Substitutions in a nanobody against bacterial ribonuclease P protein

The site on the bacterial ribonuclease P protein component poses a mixed chemical problem. Hydrophobic side chains from strands, a helix and the chain's C-terminal tail lie among lysines and arginines, so a binder has to cover a greasy surface while accommodating positive charge and polar backbone. Every structure and outcome described here was computed, and none was measured.

Target sequence: MIGIKVKGSFRFTKKQRITYPQDFRRVMKLGRRLSSQNFVLFLKRNDHLFHRLGVVIKKEIGPATFRNRMKRYLREFFRLHRHQIKGSYDIILMVKKGCSINRYQEAEEELKKLFVI

Starting nanobody: QVQLQESGGGLVQAGGSLRLSCAASGSTDDILSMGWYRQAPGKQRELVAHSNKLGFTRYADSVKGRFTISRDNAKNTVYLQMNSLKPEDTAVYYCNARTVSRRSGLINYWGQGTQVTVSS

Modelled complex:
């Protein structure tokens, strides 16, 4: 008996996260990068046939509440928009010192321009 | 500050091709993406194509398959190859650069525009 449940295309699973430190180092050292006002994007092609997301937010960026909020914004953006990014990449988003983002919409607008979507 | 120099517009018959170029100078390290918008008389300016330094691209639906955007990152130059031109493509084409500014956030710079006219 086959139970197939169709979930929204925006589901974000654990396998879509970069977790190992060596993977972060590889993407940040060998990948390509592009900066916006509040973010640095690191990008390296992978062979998984899906994008993976890593988030880098150093403690100096702000209090834990701010850092956790930014993490949620970046993960929500990826969940909602990853299908608009062509290819298959390991994607690292780093929050820059002095980040002025206060709302998800501000993050979304900047990230859409960064990814040209 | 970023300055944009456009070239390549003109008059062409339907079915023909043109190649637009836009070279950026000034604070080019701040450029996030470059591309093209167009405006026909009596219409709003609309996106044609945009590209960033990493090669992500976006096209208006009306030009997909006919127009190709490309970049020469060393020259800070973006190109628009326009094939299979139609009279409906007649417009002023504006180069656009989106830049990062700490004080003002994302800032758009615009070229003066170049006329593309497609005759029957």
């Amino acid at each position: 008996m086959i139970g197939i449940k169709v979930k929204g295309s925006f589901r974000f699973t654990k396998k879509q996260r970069i977790t190992y430190p060596q993977d972060f180092r590889r993407v940040m050292k060998l990948g390509r990068r592009l900066s916006s006002q509040n973010f640095v994007l690191f990008l390296k092609r992978n062979d998984h046939l899906f994008h993976r997301l890593g988030v880098v937010i150093k403690k100096e960026i702000g209090p834990a509440t701010f850092r956790n909020r930014m993490k949620r914004y970046l993960r929500e953006f990826f969940r909602l928009h990853r299908h608009q990014i062509k290819g298959s990449y390991d994607i690292i988003l780093m929050v820059k010192k002095g980040c002025s983002i206060n709302r998800y919409q501000e993050a979304e607008e900047e990230l859409k321009k960064l990814f040209v979507i | 500050q970023v300055q944009l120099q456009e070239s390549g517009g003109g008059l062409v018959q339907a079915g023909g091709s043109l190649r637009l170029s836009c070279a950026a100078s000034g604070s080019t390290d701040d450029i996030l993406s470059m591309g093209w918008y167009r405006q026909a008389p009596g219409k709003q300016r609309e996106l044609v194509a945009h590209s960033n330094k990493l090669g992500f691209t976006r096209y208006a639906d009306s030009v997909k398959g006919r127009f190709t955007i490309s970049r020469d990152n060393a020259k800070n130059t973006v190109y628009l190859q326009m094939n299979s031109l139609k009279p409906e493509d007649t417009a002023v084409y504006y180069c656009n650069a989106r830049t990062v500014s700490r004080r003002s956030g994302l800032i758009n710079y615009w070229g003066q525009g170049t006329q593309v006219t497609v005759s029957s």

Residues are numbered sequentially along each chain, not by an antibody scheme. In the starting model, the nanobody's CDR2 lay across the target's hydrophobic patch, which includes Leu34, Leu41, Leu43, Phe115 and Val116. CDR1 met the helix at target Lys113 and Leu114, and CDR3 reached target Ser36 and Gln37. Each candidate carried two substitutions and was compared with the incumbent, the best design up to that point.

Candidate 1. Phe56Tyr with Arg58Ile, both in CDR2, was strongly disfavored by the calculation. Phe56 had packed against target Leu43, Ile85, Tyr89, Phe115 and Val116, and Arg58 against target Ile117. The new complex could not be modelled with confidence. A hydroxyl may be costly in such nonpolar surroundings, though the loss of arginine could also have been responsible.

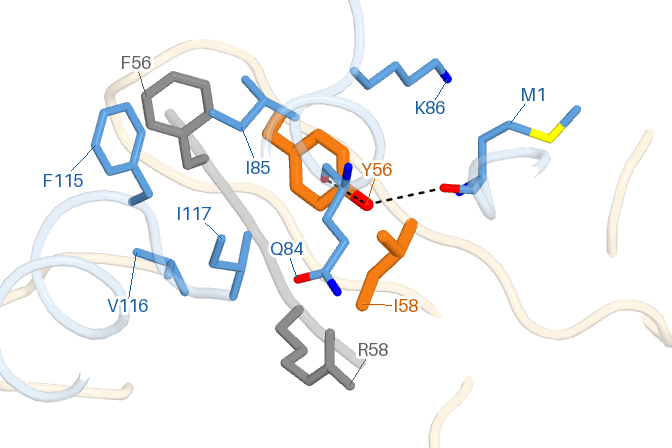
Phe56Tyr and Arg58Ile near target Ile85, Phe115, Val116 and Ile117, with old side chains in gray, new ones in orange and target residues in blue. Throughout, dashed lines are the polar contacts of just the one model drawn; the text goes by what most predictions agree on, which may be fewer bonds.

Candidate 2. Leu32Tyr in CDR1 and Leu54Asp in CDR2 were together predicted to make binding much weaker. Leu32 had rested on target Leu34, Lys113 and Leu114, while Leu54 had covered target Arg32, Arg33, Leu34, Leu41 and Leu43. No reliable pose emerged. Despite the nearby arginines, aspartate is probably a poor match for a site lined by three leucines.

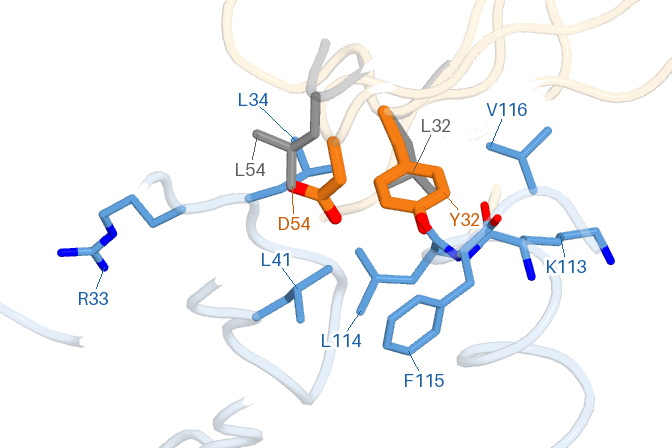
Leu32Tyr and Leu54Asp overlaid on the incumbent's pose, near target Arg33, Leu34, Leu41 and Leu114.

Candidate 3. With Leu32Pro and Leu54Trp, predicted binding was greatly reduced. The same two leucines were replaced, this time by nonpolar residues, and the placement of the nanobody was again uncertain. Hydrophobicity alone therefore seemed insufficient: proline constrains the backbone, and tryptophan needs much more room than leucine.

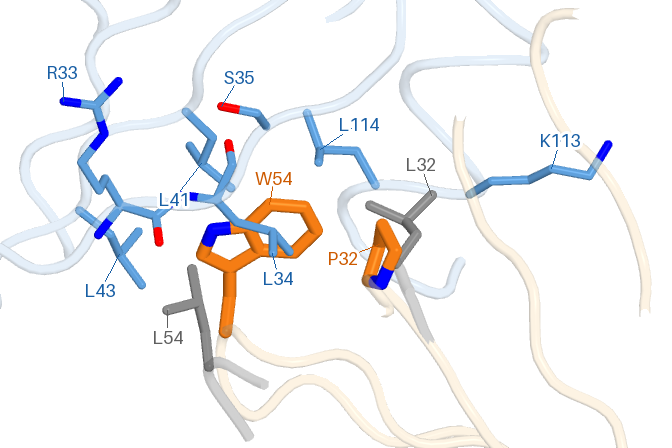
Leu32Pro and Leu54Trp overlaid on the incumbent's pose, near target Leu34, Leu41, Leu43 and Leu114.

Candidate 4. Lys53Leu in CDR2 plus Arg102Phe in CDR3 was computed to be highly unfavorable. Lys53 had packed on target Leu34 and made a backbone hydrogen bond to target Arg32. Arg102 had bonded through its backbone to target Gln37 and also to the backbone of target Lys97, while lying close to the like charge of target Lys96. Any relief from removing that repulsion was evidently not enough, and no dependable pose remained to show why.

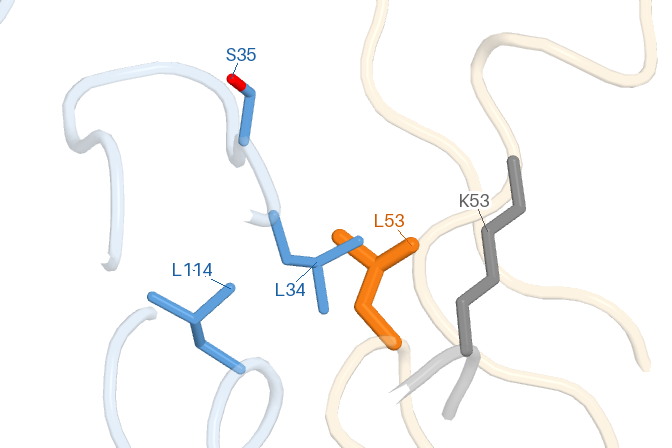
Lys53Leu overlaid on the incumbent's pose, beside target Leu34, Ser35 and Leu114.

Candidate 5. The CDR3 pair Arg98Gln and Arg102Val gave a nanobody predicted to bind more weakly. Gln98 only grazed target Lys113, as the arginine had. Val102 kept a marginal contact with target Gln37 but neither hydrogen bond, and binder Lys53 lost its packing on target Leu34. Those losses plausibly outweighed the benefit of carrying less positive charge toward a basic target.

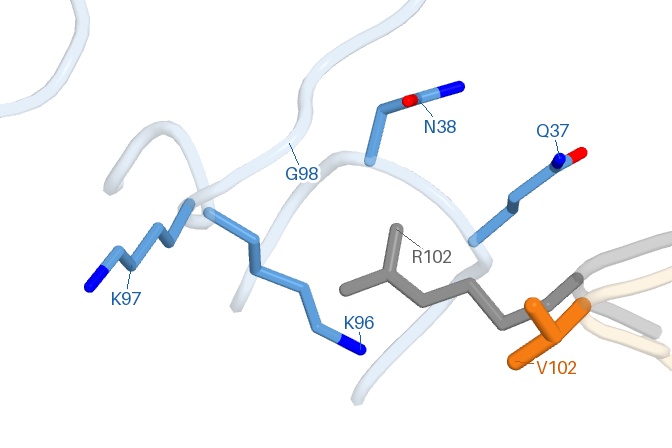
Arg102Val near target Gln37, Lys96 and Lys97.

Candidate 6. Combining Asn52Leu in CDR2 with Gly105Phe in CDR3 sharply reduced predicted binding. Asn52 had sat against target Leu34 and Val116 while hydrogen-bonding to the backbone of target Leu114, and Gly105 had only brushed target Gln37. No trustworthy pose was found. Leucine resembles asparagine in shape but cannot make a side-chain hydrogen bond, and phenylalanine may also have crowded CDR3.

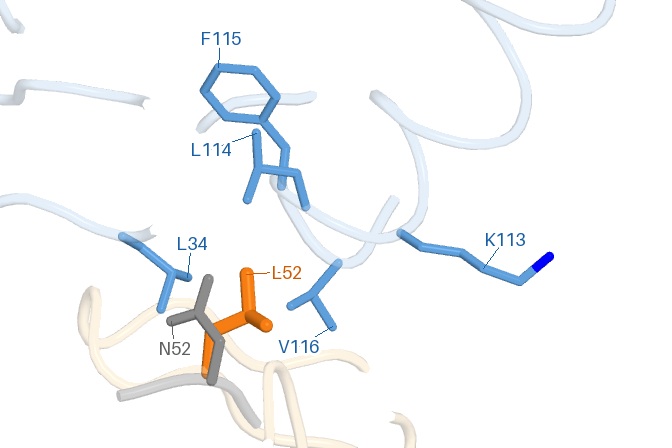
Asn52Leu overlaid on the incumbent's pose, among target Leu34, Leu114 and Val116.

Candidate 7. Phe56Leu in CDR2 with Ser104Arg in CDR3 was favored by the calculation, and this design replaced the starting one as the incumbent. Leu56 kept the packing on target Leu43, Ile85, Tyr89 and Phe115, giving up only Val116. Position 104 had no persistent target contact before or after. Leucine may fit the patch more comfortably than a rigid ring, but the contacts did not establish which substitution helped.

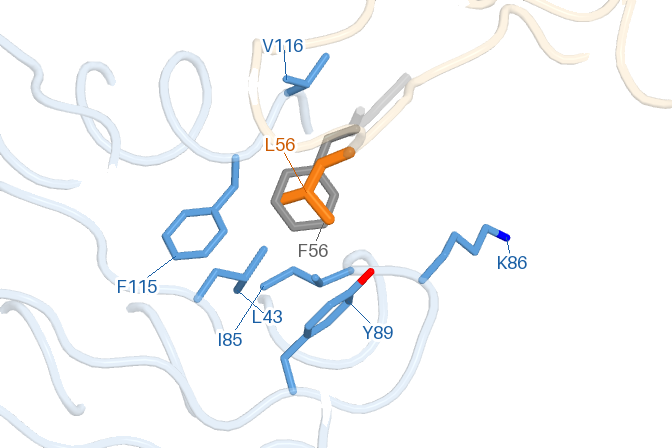
Phe56Leu against target Leu43, Ile85, Tyr89, Phe115 and Val116.

Candidate 8. His50Val in CDR2 and Arg102Tyr in CDR3 were computed to be unfavorable as a pair. Val50 packed on target Val116, which histidine had scarcely reached. Tyr102 made no lasting target contact, and the like-charge approaches of binder Arg102 to target Lys96 and binder Arg98 to target Lys113 both disappeared. These changes looked helpful on paper, so the contacts did not explain the result.

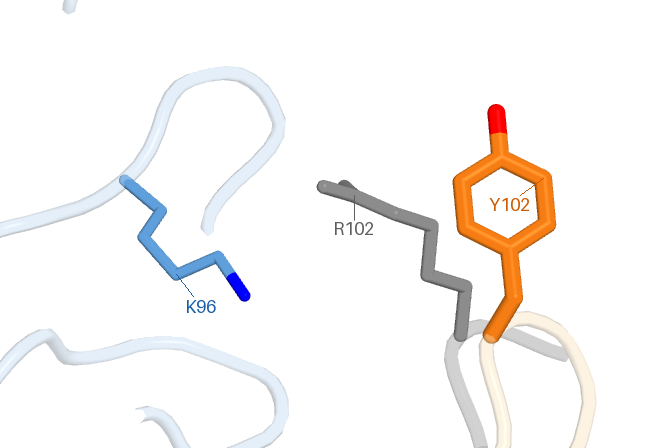
Arg102Tyr near target Lys96.

Candidate 9. With Arg58Lys in CDR2 and Leu106Gly in CDR3, the nanobody was predicted to bind more tightly, and it became the incumbent. Lys58 packed on target Val116 and Ile117, as arginine had in the previous incumbent. Gly106 largely gave up leucine's contact with target Lys113, but the backbone of neighboring Gly105 gained a hydrogen bond to that lysine. Binder Val100 lost its packing on target Gln37, and Arg102 was no longer close to target Lys96. A more flexible CDR3 may have settled into a better arrangement.

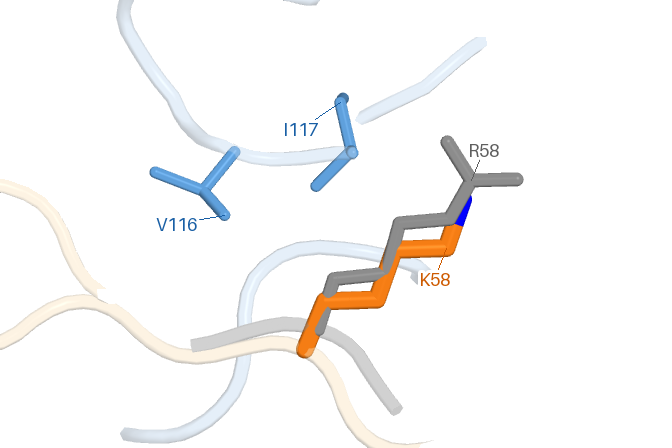
Arg58Lys beside target Val116 and Ile117.

Candidate 10. Asn52Trp and Leu56Ile, both in CDR2, were heavily disfavored by the calculation. Asn52 had supplied the bond to the backbone of target Leu114, and Leu56 had been packing on target Leu43, Tyr89 and Phe115. The new pose was too uncertain to interpret. Tryptophan probably could not reproduce asparagine's compact polar fit, which left the effect of isoleucine's different branching unresolved.

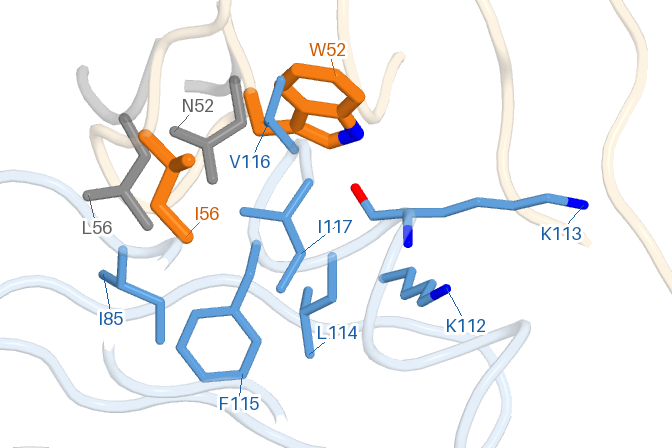
Asn52Trp and Leu56Ile overlaid on the incumbent's pose, near target Ile85, Leu114, Phe115 and Val116.

Candidate 11. For Leu32Ile in CDR1 with Lys53Leu in CDR2, predicted binding was far weaker. Both original side chains had packed on target Leu34, and the variant could not be placed reliably. Lys53Leu had also been present in candidate 4, which cast suspicion on it. Leucine can still make a backbone hydrogen bond, so lysine's slender shape or charge may matter, although Leu32Ile could not be cleared.

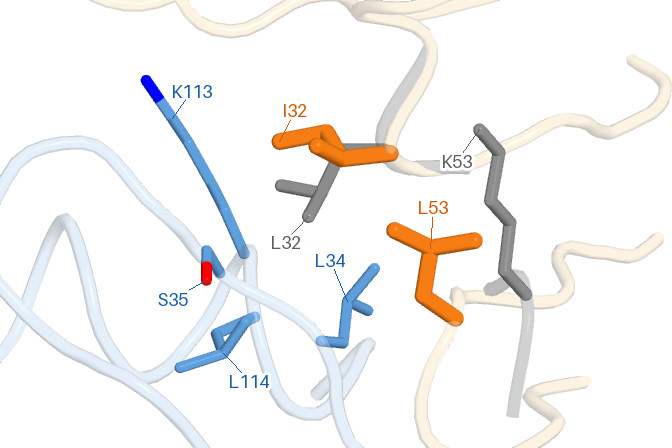
Leu32Ile and Lys53Leu overlaid on the incumbent's pose, near target Leu34, Lys113 and Leu114.

Candidate 12. Ser33Pro in CDR1 with Gly105Asn in CDR3 proved very unfavorable in the computation. Pro33 lightly touched target Lys113 and Val116, where serine had grazed only Val116. Asn105 lost glycine's backbone bond to target Lys113 and made no consistent contact in its place. Binder Leu32 left target Leu114 and gained packing on target Ser36. Proline may have displaced that leucine, and position 105 may need glycine's conformational freedom.

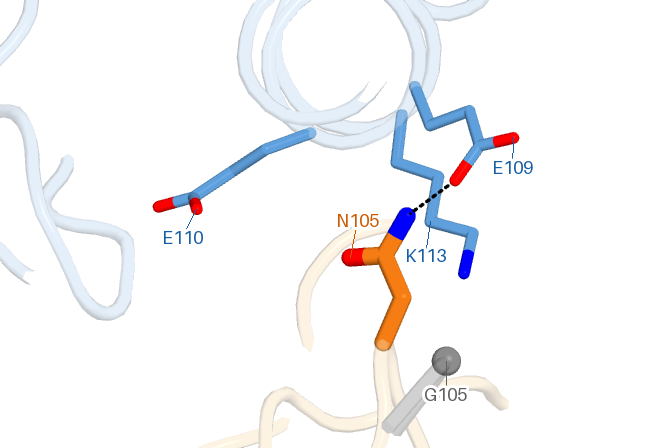
Gly105Asn near target Glu109, Glu110 and Lys113.

Candidate 13. Ile31Leu in CDR1 and Gly106Ile in CDR3 improved predicted binding, and both were carried forward into a new incumbent. Leu31 just reached target Leu34, whereas isoleucine had made no regular contact. Ile106 restored packing on target Lys113, and binder Val100 regained target Gln37, at the cost of the Gly105 hydrogen bond. Since removing a side chain at 106 had also accompanied a gain, CDR3 appeared able to engage this lysine through either packing or a backbone bond.

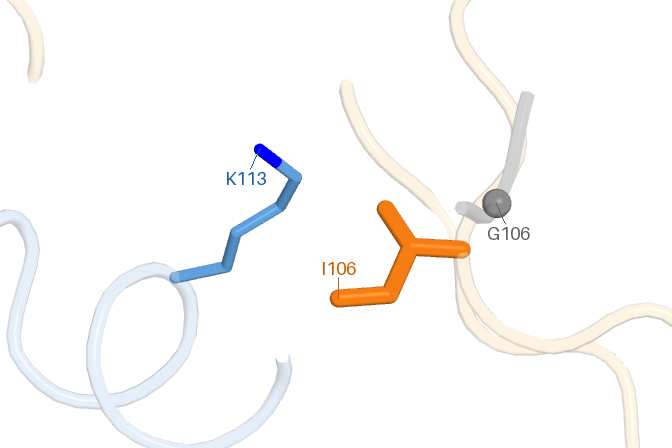
Gly106Ile beside target Lys113.

Candidate 14. Asn52Ile in CDR2 together with Val100Thr in CDR3 was predicted to bind much more weakly. Val100 had packed on target Ser36 and Gln37, and threonine would have kept its shape while adding polarity. Isoleucine, like leucine earlier, had no polar group to offer the backbone of target Leu114. That was the likelier cause, but there was no convincing pose against which to check it.

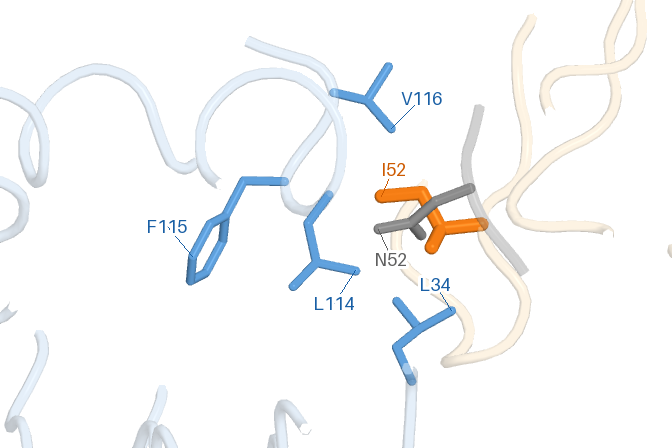
Asn52Ile among target Leu34, Leu114, Phe115 and Val116.

Candidate 15. Leu32Gly in CDR1 and Ser51Gly in CDR2 brought a large drop in predicted binding. Gly32 kept only a faint contact with target Leu34 and none with Lys113 or Leu114, while position 51 grazed target Val116 as before. Binder Lys53 also lost its packing on target Leu34, and both Val100 and Arg102 lost their hold on target Gln37. The spread of these losses suggested that Leu32 helps seat all three loops, though a second glycine may have added slack.

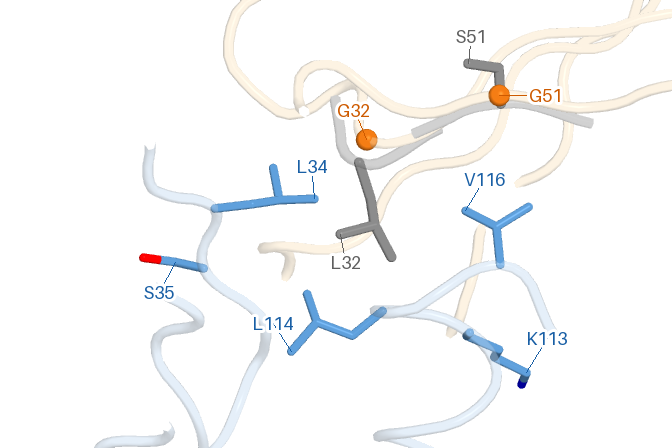
Leu32Gly and Ser51Gly near target Leu34, Lys113, Leu114 and Val116.

Candidate 16. Ser33Val in CDR1 paired with Asn52Trp in CDR2 was strongly disfavored by the calculation. Ser33 had lain at the edge of target Val116, which Asn52 also contacted, and the variant yielded no credible pose. Tryptophan at 52 had now fared badly with two different partners, consistent with there being little room between target Leu34 and Val116.

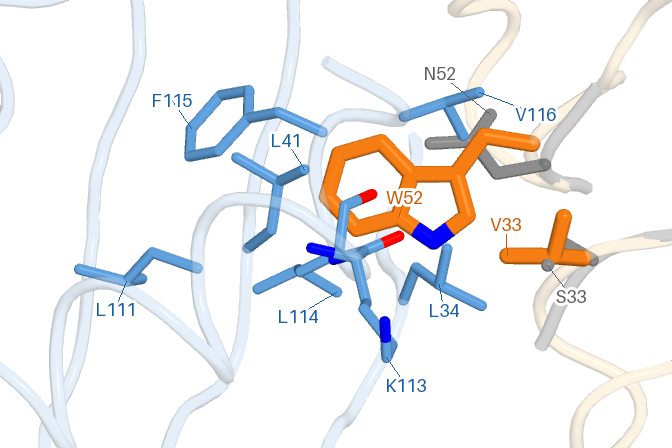
Ser33Val and Asn52Trp overlaid on the incumbent's pose, near target Leu34, Leu114 and Val116.

Candidate 17. With Leu56Gly in CDR2 and Arg102Leu in CDR3, predicted binding was severely reduced. Glycine removed the side chain that had covered target Leu43, Tyr89 and Phe115, and Arg102 had been making a backbone bond to target Gln37. The binding mode became uncertain. Uncovering the hydrophobic patch was a plausible cause, though every other replacement of Arg102 had also accompanied a decline.

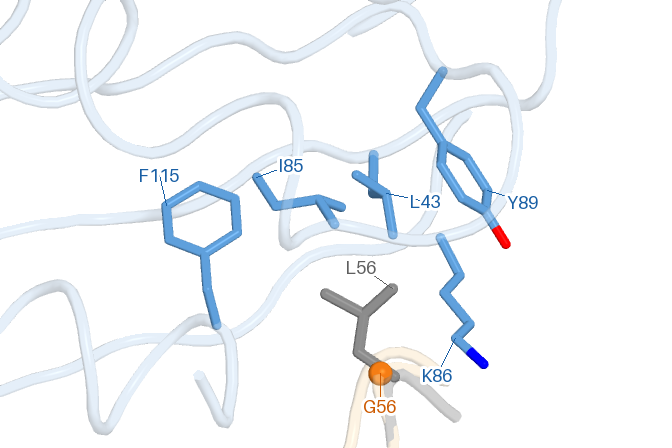
Leu56Gly overlaid on the incumbent's pose, near target Leu43, Ile85, Tyr89 and Phe115.

The best design overall was candidate 13, which differed from the start by Ile31Leu, Phe56Leu, Arg58Lys, Ser104Arg and Leu106Ile. It was predicted to bind far more tightly than the starting nanobody, and its interface was modelled with confidence.

Final nanobody: QVQLQESGGGLVQAGGSLRLSCAASGSTDDLLSMGWYRQAPGKQRELVAHSNKLGLTKYADSVKGRFTISRDNAKNTVYLQMNSLKPEDTAVYYCNARTVSRRRGIINYWGQGTQVTVSS

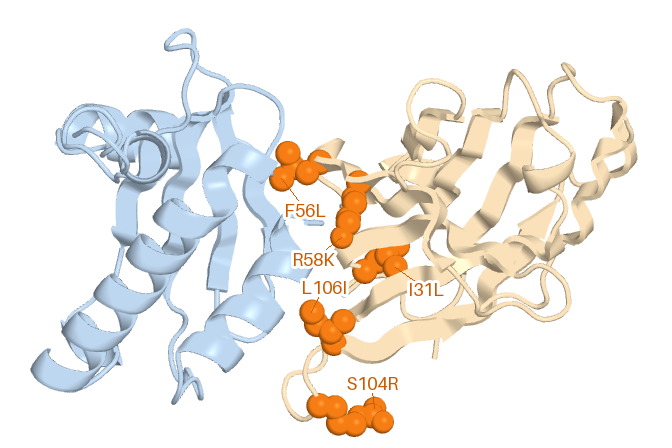
The final complex, with the target in pale blue, the nanobody in pale orange and the side chains that differ from the start as orange spheres.

Because substitutions came in pairs, the preferences at single positions remain inferences. The predictions favored medium-sized aliphatic side chains over the target's hydrophobic surface: binder Leu32 against target Leu34 and Leu114, Leu54 against Leu34, Leu41 and Leu43, and Leu56 against Leu43, Tyr89 and Phe115. Within that packing they favored a small polar residue, binder Asn52, bonded to the backbone of target Leu114, along with the backbone bonds from binder Lys53 and Leu54 to target Arg32.

At the rim, the favored binder had lysine at 58 lying along target Val116 and Ile117, Val100 and Arg102 at target Gln37, and glycine at 105. Position 106 was more forgiving, with isoleucine against target Lys113 in the best design. The predictions argued against bulky or purely hydrophobic residues at 52, against stripping or enlarging the key leucines, and against aspartate at 54. They also disfavored trading Lys53 or Arg102 for hydrophobic residues, even though this target is itself rich in positive charge.